The target is a DUF484 domain-containing protein from Alteromonadaceae.

Target sequence: MNEASGQQKSQLDDTSSFAEPDGLTEQQVAIYLAKHPEFFVKHPALLEQLQLPHAQKGSVSLVERQSEQLRQKVRLLNSKLTQLISIAKQNEAIYRIYADLNLRVLKCSDISSVQYVLEDVMQEQLNLSSVALKPYKGAFALPEIQRKLFAEKRFKDEAFFFGRLSEHEKKLLFSDQQAESVALLRLGDNGELGILAIGSNDPGHFNPDMDTLLITQLQQFLSILLPKLLAY

Starting binder sequence: GDDDDDDDDDAKLVAELLSAIEKFLKKAGASKEYREKTIDRVKKYRGSFFKFDPKKTKKLIREIIDLVTDDGDVSQ

Structure prediction before any mutation:
Amino acid sequence: MNEASGQQKSQLDDTSSFAEPDGLTEQQVAIYLAKHPEFFVKHPALLEQLQLPHAQKGSVSLVERQSEQLRQKVRLLNSKLTQLISIAKQNEAIYRIYADLNLRVLKCSDISSVQYVLEDVMQEQLNLSSVALKPYKGAFALPEIQRKLFAEKRFKDEAFFFGRLSEHEKKLLFSDQQAESVALLRLGDNGELGILAIGSNDPGHFNPDMDTLLITQLQQFLSILLPKLLAY
Amino acid sequence: GDDDDDDDDDAKLVAELLSAIEKFLKKAGASKEYREKTIDRVKKYRGSFFKFDPKKTKKLIREIIDLVTDDGDVSQ
């Protein structure tokens, strides 16, 4: 290669009176360096000489600054990955809690046992405020008027309702337990078996955009189980 | 798409995340062992990222992708 004729530039190692050309802008330097990725390979001594401002060290080499920036990005990456994996682990734990709930419910021989298991899991393990199983048969069955109230005003044709209940509705389902948001589940293929109600003290917990996979599985298990427990 | 969320889009997002992490760690000079361990951590839990609150998880994944593909400085 003998573009050496353009080589005023190997003479750029002369330091003398070249303070800085008046016509050379930062943008021109940036464009030139972008077009010549090999520049610092060709000028390693210049790379070592470059001093960059640093808030904590005063001055550092360009390579040292880049290395520090990459180390900072690796640390932040690890922090965010830990965050992501923590969310995933929480999701797995909730999934296992529901799987255990379903197995425990299948072992129940009466409605009182089902209610106890539901309370233990929802209140103690999932930290929810209230849960009530209201079959349409048995000692604590909802009166027909109350069944129609929830069907017409809350479920309306859906299998689930997520949102806020009036104080009257909360008393019908939860008695004195608190609920700032509620999930209501119709039990049975046509909603003929009962209602499961789950309440939270977090008003944003049960909302219409909620993922219903695990609640749907619980609804299906209870729909199979209730006819067996209610002596149908 | 439809109302049931497209699982193919979720899988594409995780694949983009894994590729971005691998490229960045290689650029940063991380050993092959470190890169493989990091990728395996993500792969191990990928089936659980989008349960319950997928919007939060997707936001975090995009933040990570932006972090490792951005040529700019890390914000102070």

All structures and outcomes described here are model predictions, and none comes from an experiment.

## Round 1

The starting binder, our first template, receives p.Ala30Phe + p.Lys51Ile + p.Pro54Lys. Of the three old residues, only Lys51 holds a steady contact, with target Asn91.

The variant is a better predicted binder and becomes the template. Phe30 reaches target Val74, Ile51 lies against target Asn91 and Tyr95, and Lys54 finds no partner. Added nonpolar contact from two loops probably helps, though no single substitution can be credited.

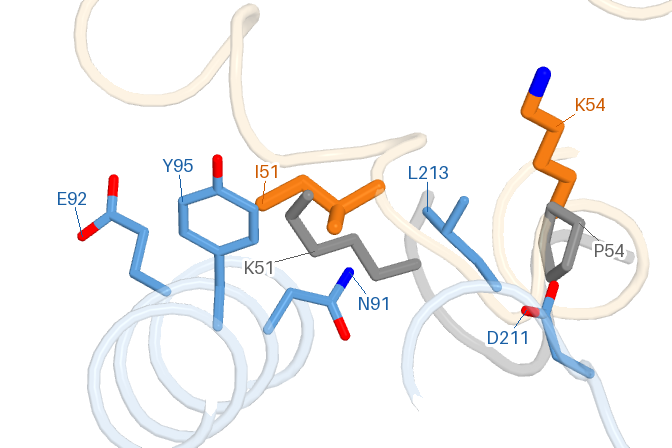
p.Lys51Ile and p.Pro54Lys with target Asn91, Glu92, Tyr95, Asp211 and Leu213; old side chains are gray, new ones orange and target residues blue. Each close-up shows one of several predicted models, with close polar atoms joined by dashes; some don't hold up in repeat predictions, and the text doesn't count them.

## Round 2

Next comes p.Tyr34Phe + p.Asp53Glu + p.Leu67Phe. Tyr34 grazes target Val74 and Asn78, Asp53 grazes target Asp211, and Leu67, in helix 3, rests on target Lys73, Leu76 and Leu77.

This is an equivalent predicted binder, so the template stays. Phe34 loses contact and Glu53 remains marginal. Phe67 additionally reaches target Lys80, whose salt bridge to binder Glu63 disappears, so gains and losses may cancel.

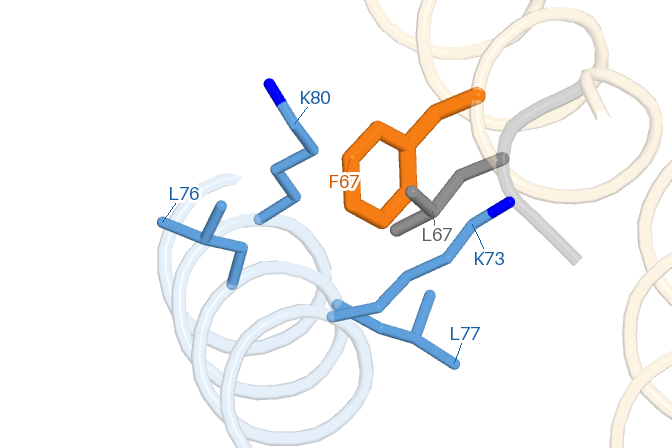
p.Leu67Phe with target Lys73, Leu76, Leu77 and Lys80.

## Round 3

In p.Phe49Leu + p.Asp53Glu + p.Val74Ser, the main contact at stake is that of Phe49, in helix 2, with target Leu84 and Ala88. Binder Asp53 and Val74 only brush the target.

The result, a comparable predicted binder, is not kept. Leu49 covers the same pair, suggesting that this patch needs no aromatic ring. Glu53 makes a backbone hydrogen bond with target Asp211, and Ser74 has no partner.

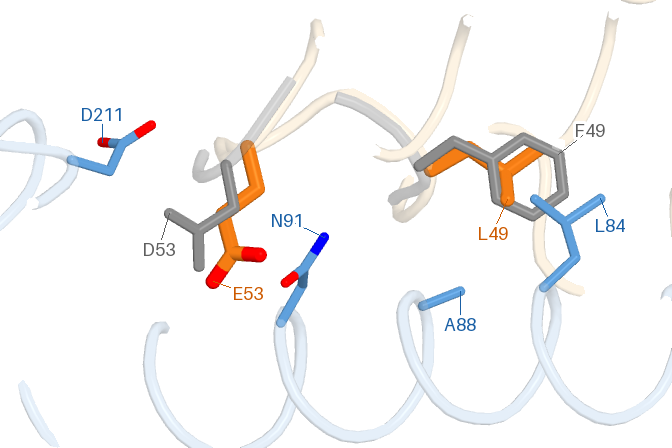
p.Phe49Leu and p.Asp53Glu with target Leu84, Ala88, Asn91 and Asp211.

## Round 4

The single substitution p.Asp73Thr alters a helix 3 residue that skims target Gln69.

Neither a better nor a poorer predicted binder, the variant is set aside. Thr73 makes no lasting contact, so the old one probably contributes little.

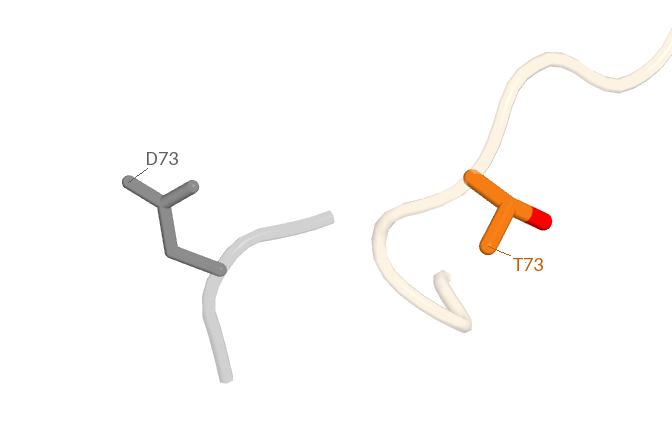
p.Asp73Thr, with the old binder laid onto the new pose and no target residue near enough to draw.

## Round 5

This round combines p.Phe24Leu + p.Leu25Phe + p.Ile51Val + p.Thr57Ser. In helix 1, Phe24 covers target Leu70, Lys73, Val74 and Leu77, while Leu25 grazes Leu77. Ile51 meets target Asn91 and Tyr95, and Thr57 skims target Leu84 and Ile87.

The template stands, since this is a similar predicted binder. Leu24 gives up target Leu70, but Phe25 settles on target Val74 and Leu77, so moving the ring may preserve nonpolar coverage. Val51 keeps target Tyr95, and Ser57 stays peripheral.

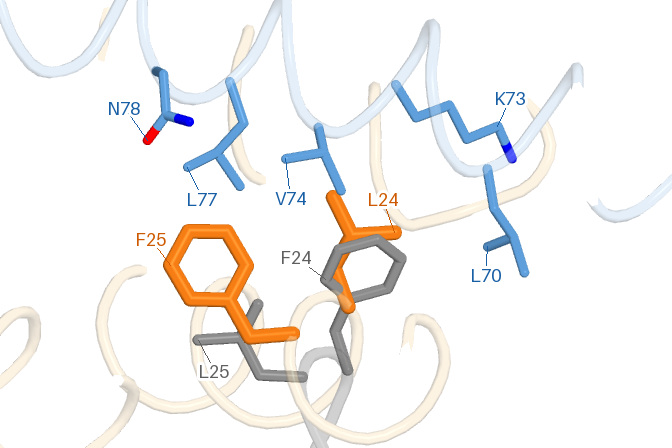
p.Phe24Leu and p.Leu25Phe with target Leu70, Lys73, Val74, Leu77 and Asn78.

## Round 6

With p.Phe24Gln + p.Tyr34Met + p.Arg41Asn, the same ring is replaced, along with the lightly engaged Tyr34. Arg41, in helix 2, hydrogen-bonds to target Thr82 and leans on Ile85.

Again the variant is an equivalent predicted binder and is not adopted. Gln24 retains only target Lys73 and Leu77, Met34 loses contact, and Asn41 just reaches target Ile85. The contacts do not explain why these losses cost so little.

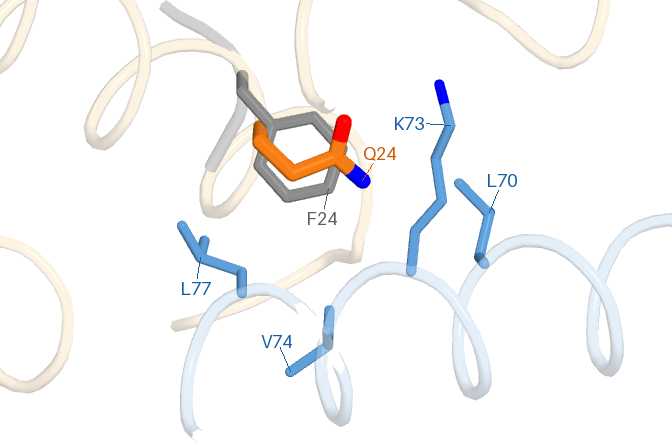
p.Phe24Gln with target Leu70, Lys73, Val74 and Leu77.

## Round 7

The substitutions are p.Ile21Ala + p.Ile51Arg + p.Thr57Leu. Ile21 brushes target Leu77 and Leu81, Ile51 lies on target Asn91 and Tyr95, and Thr57 is at the edge of target Leu84 and Ile87.

A comparable predicted binder results, leaving the template unchanged. Arg51 keeps target Tyr95 and forms a salt bridge with Glu92, Leu57 meets target Ile87, and Ala21 touches nothing. Binder Tyr45 and Ser48 lose some packing, perhaps offsetting the gains.

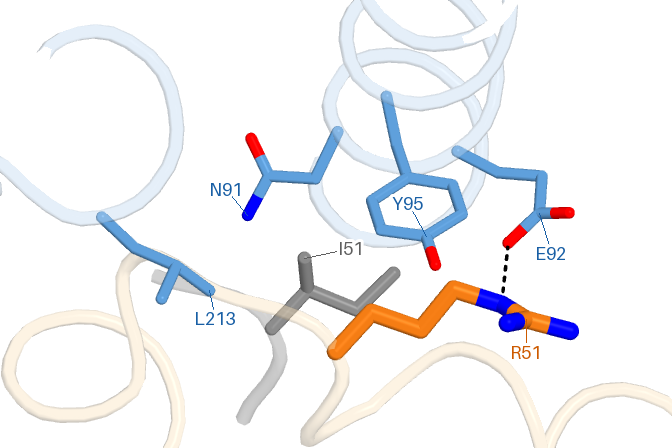
p.Ile51Arg with target Asn91, Glu92, Tyr95 and Leu213.

## Round 8

Here p.Tyr45Phe removes the hydroxyl from a helix 2 ring lying across target Ile85, Ala88, Lys89 and Glu92.

The variant is no better or poorer a predicted binder and is not kept. Phe45 has the same partners, which suggests that the ring does the work.

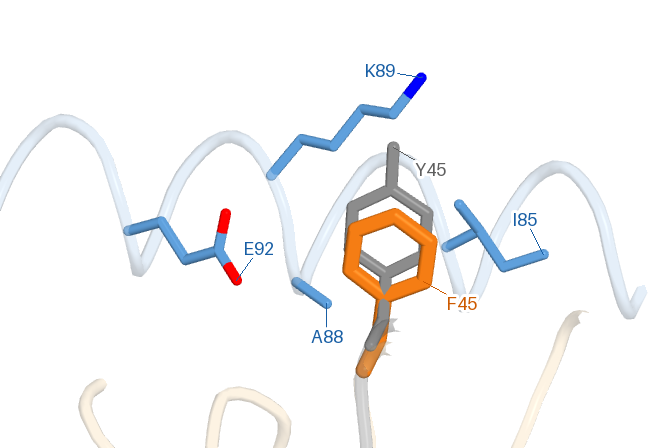
p.Tyr45Phe with target Ile85, Ala88, Lys89 and Glu92.

## Round 9

The template now receives p.Ile21Tyr + p.Phe24Arg + p.Val68Trp + p.Val74Tyr. Phe24 and Val68 both press on target Leu77, Phe24 also covering its neighbors, while binder Ile21 and Val74 make only glancing contacts.

This is a far poorer predicted binder and is discarded. Tyr21 reaches target Asn78 and Leu81, and Trp68 keeps Leu77, but Arg24 and Tyr74 have no steady partner. A positive charge probably suits the largely nonpolar patch beside target Lys73 badly, although the added bulk at 21 and 68 may also interfere.

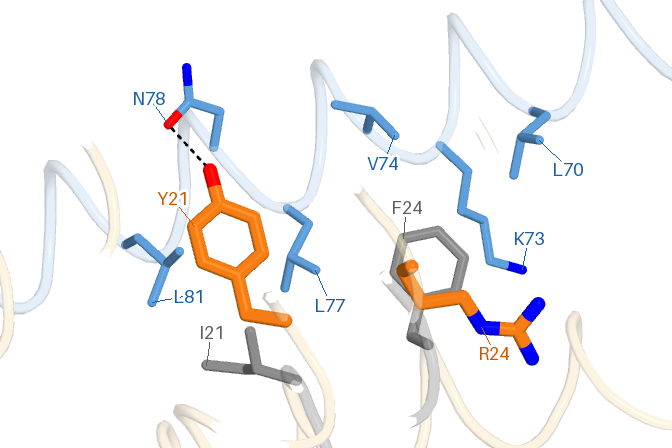
p.Phe24Arg and p.Ile21Tyr with target Leu70, Lys73, Val74, Leu77, Asn78 and Leu81.

## Round 10

Consider p.Ile64Glu + p.Asp70Tyr + p.Ser75Asp. Ile64, in helix 3, nestles against target Lys80, Leu81 and Leu84. Asp70 has a backbone hydrogen bond with target Lys73, and Ser75 has no partner.

The template is retained over this poorer predicted binder. Tyr70 keeps the backbone bond and Asp75 stays free. Glu64 lies against target Leu77, Lys80 and Leu81, and placing a carboxylate among leucines is a likely cost.

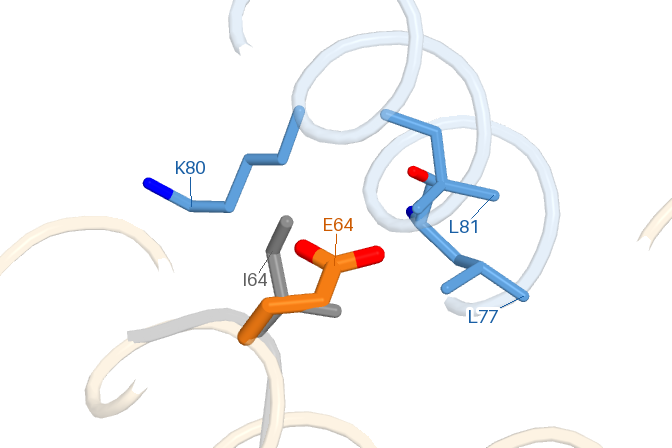
p.Ile64Glu with target Leu77, Lys80 and Leu81, the old binder laid onto the new pose.

## Round 11

The set p.Phe24Met + p.Arg41Met + p.Glu63Asp + p.Ile64Leu spans all three helices. Phe24 covers the patch around target Val74, Arg41 meets target Thr82 and Ile85, Glu63 pairs with target Lys80, and Ile64 touches target Lys80, Leu81 and Leu84.

It yields a poorer predicted binder, which is dropped. Met24 keeps only target Lys73, Met41 only Ile85, and the shorter Asp63 loses the salt bridge. Leu64 trades target Leu84 for Leu77. Similar losses are tolerated in earlier rounds, so their accumulation may be responsible.

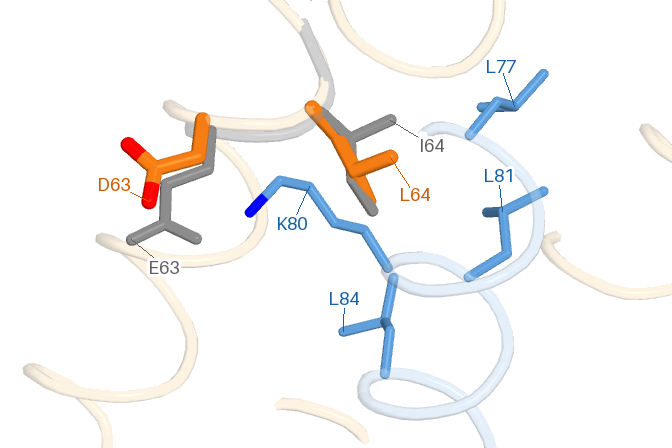
p.Ile64Leu and p.Glu63Asp with target Leu77, Lys80, Leu81 and Leu84.

## Round 12

In p.Ile21Trp + p.Ile51His + p.Phe52Ser + p.Asp73Thr, Ile21 and Asp73 are marginal contacts. Ile51 meets target Asn91 and Tyr95, and its loop neighbor Phe52 spreads over target Asn91, Ile94, Asp211 and Leu214.

The variant is a poorer predicted binder and goes no further. Trp21 engages target Leu77 and Leu81, His51 meets target Tyr95 and Leu213, and Thr73 is free. Ser52 keeps only a backbone hydrogen bond with target Asn91, so lost nonpolar packing is a plausible cause.

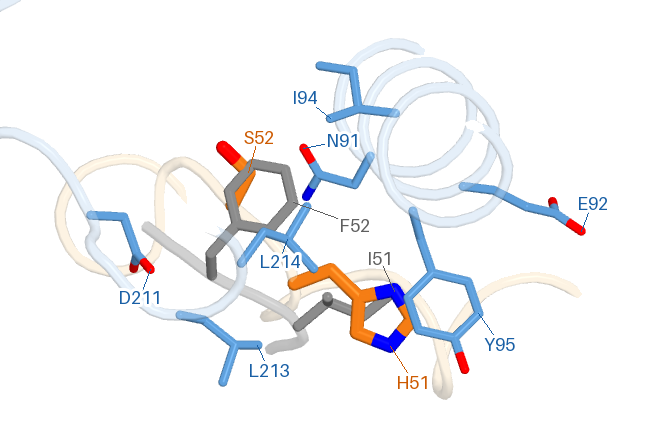
p.Ile51His and p.Phe52Ser with target Asn91, Glu92, Ile94, Tyr95, Asp211, Leu213 and Leu214.

## Round 13

Next is p.Phe24Thr + p.Leu67Pro + p.Val74Thr. Phe24 and Leu67 share target Lys73 and Leu77, while binder Val74 skims target Gln69 and Lys73.

A poorer predicted binder emerges, and the template stays. Thr24 retains only target Leu77, while Pro67 and Thr74 make no steady contact. Proline lacks the amide hydrogen a helix needs, so it probably distorts helix 3 as well as removing packing.

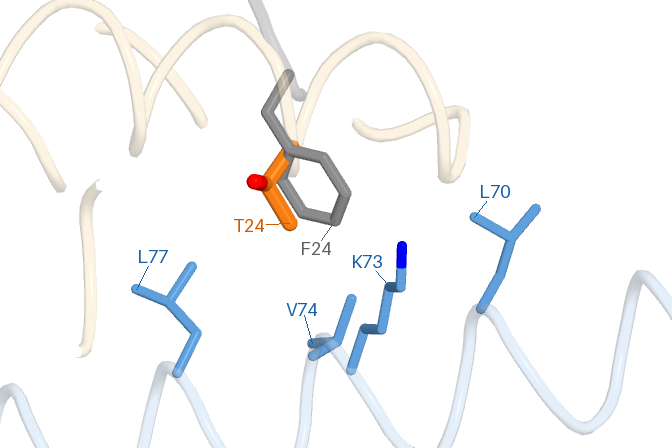
p.Phe24Thr with target Leu70, Lys73, Val74 and Leu77.

## Round 14

Alone, p.Asp53Tyr replaces the loop residue that grazes target Asp211.

The variant is a better predicted binder and becomes the template. Tyr53 rests on target Ile87 and makes a backbone hydrogen bond with Asp211. Glu53 forms such a bond in round 3 without overall benefit, so the likelier gains are the new packing and removal of a negative charge near a target carboxylate.

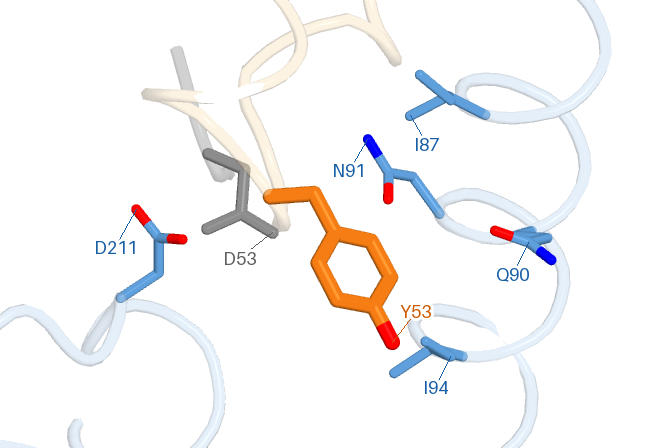
p.Asp53Tyr with target Ile87, Gln90, Asn91, Ile94 and Asp211.

## Round 15

The new template receives p.Lys37Ala + p.Ser48Phe + p.Phe52Val + p.Tyr53Gln. Lys37 has no partner, and Ser48 meets target Ala88, Asn91 and Glu92. Phe52 touches target Asn91, Ile94, Met210 and Asp211, and Tyr53 touches target Ile87 and Asp211.

A better predicted binder results, and all four substitutions are kept. Phe48 loses a hydrogen bond to target Glu92 but reaches Tyr95. Val52 lies against target Asn91 and Leu214, and Ala37 stays free. Gln53 preserves the tyrosine's contacts and adds hydrogen bonds to target Gln90 and Asn91. Wider packing and paired amides may both contribute.

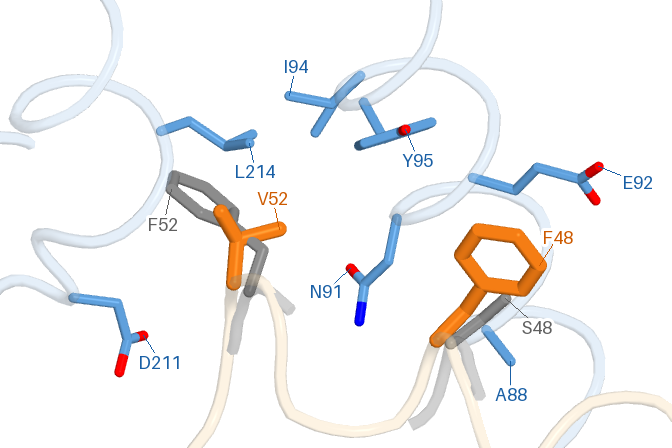
p.Phe52Val and p.Ser48Phe with target Ala88, Asn91, Glu92, Ile94, Tyr95, Asp211 and Leu214.

## Round 16

The substitution p.Lys56Arg changes a helix 3 residue leaning on target Ile87.

As an equivalent predicted binder, the variant is not adopted. Arg56 makes the same contact, probably because either long side chain can cover the isoleucine.

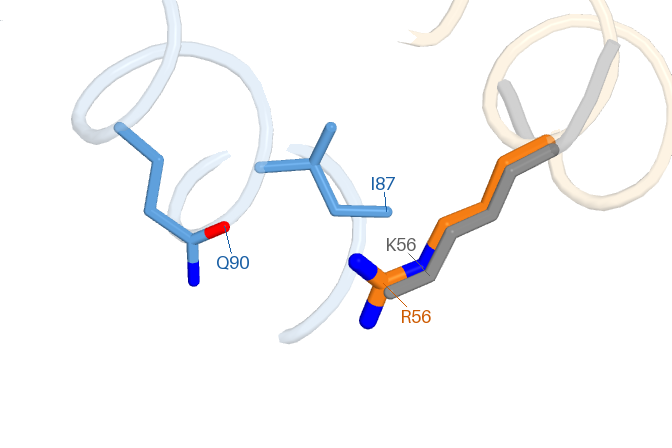
p.Lys56Arg with target Ile87 and Gln90.

## What the predictions favor

The best design is the round 15 template, a far better predicted binder than the start, with a confidently modelled interface. It carries p.Ala30Phe + p.Lys37Ala + p.Ser48Phe + p.Lys51Ile + p.Phe52Val + p.Asp53Gln + p.Pro54Lys.

Final binder sequence: GDDDDDDDDDAKLVAELLSAIEKFLKKAGFSKEYREATIDRVKKYRGFFFIVQKKKTKKLIREIIDLVTDDGDVSQ

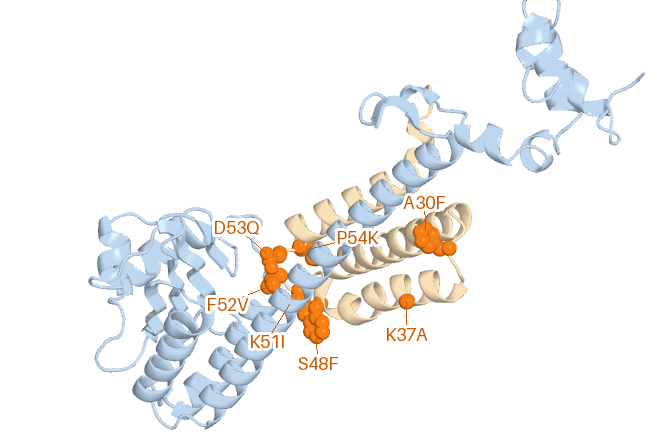
The final complex, with the target pale blue, the binder pale orange and side chains that differ from the start as orange spheres.

The predictions favor nonpolar coverage of the target helix from Leu70 to Tyr95. Binder Phe24, Phe30, Leu67 and Val68 cover the end around target Val74 and Leu77, while binder Leu60, Ile61 and Ile64 cover the middle around target Leu84. Farther along, the favored pattern is rings at binder positions 45 and 48, Phe or Leu at 49, and nonpolar residues at 51 and 52, although 51 also tolerates arginine. Position 53 suits a neutral side chain that reaches target Ile87, with glutamine also bonding to target Gln90 and Asn91.

The predictions caution against arginine at binder position 24, bulky rings at 21, glutamate at 64, proline at 67, serine at 52, and thinning several contacts at once. Each of these warnings is inferred from substitutions made in combination.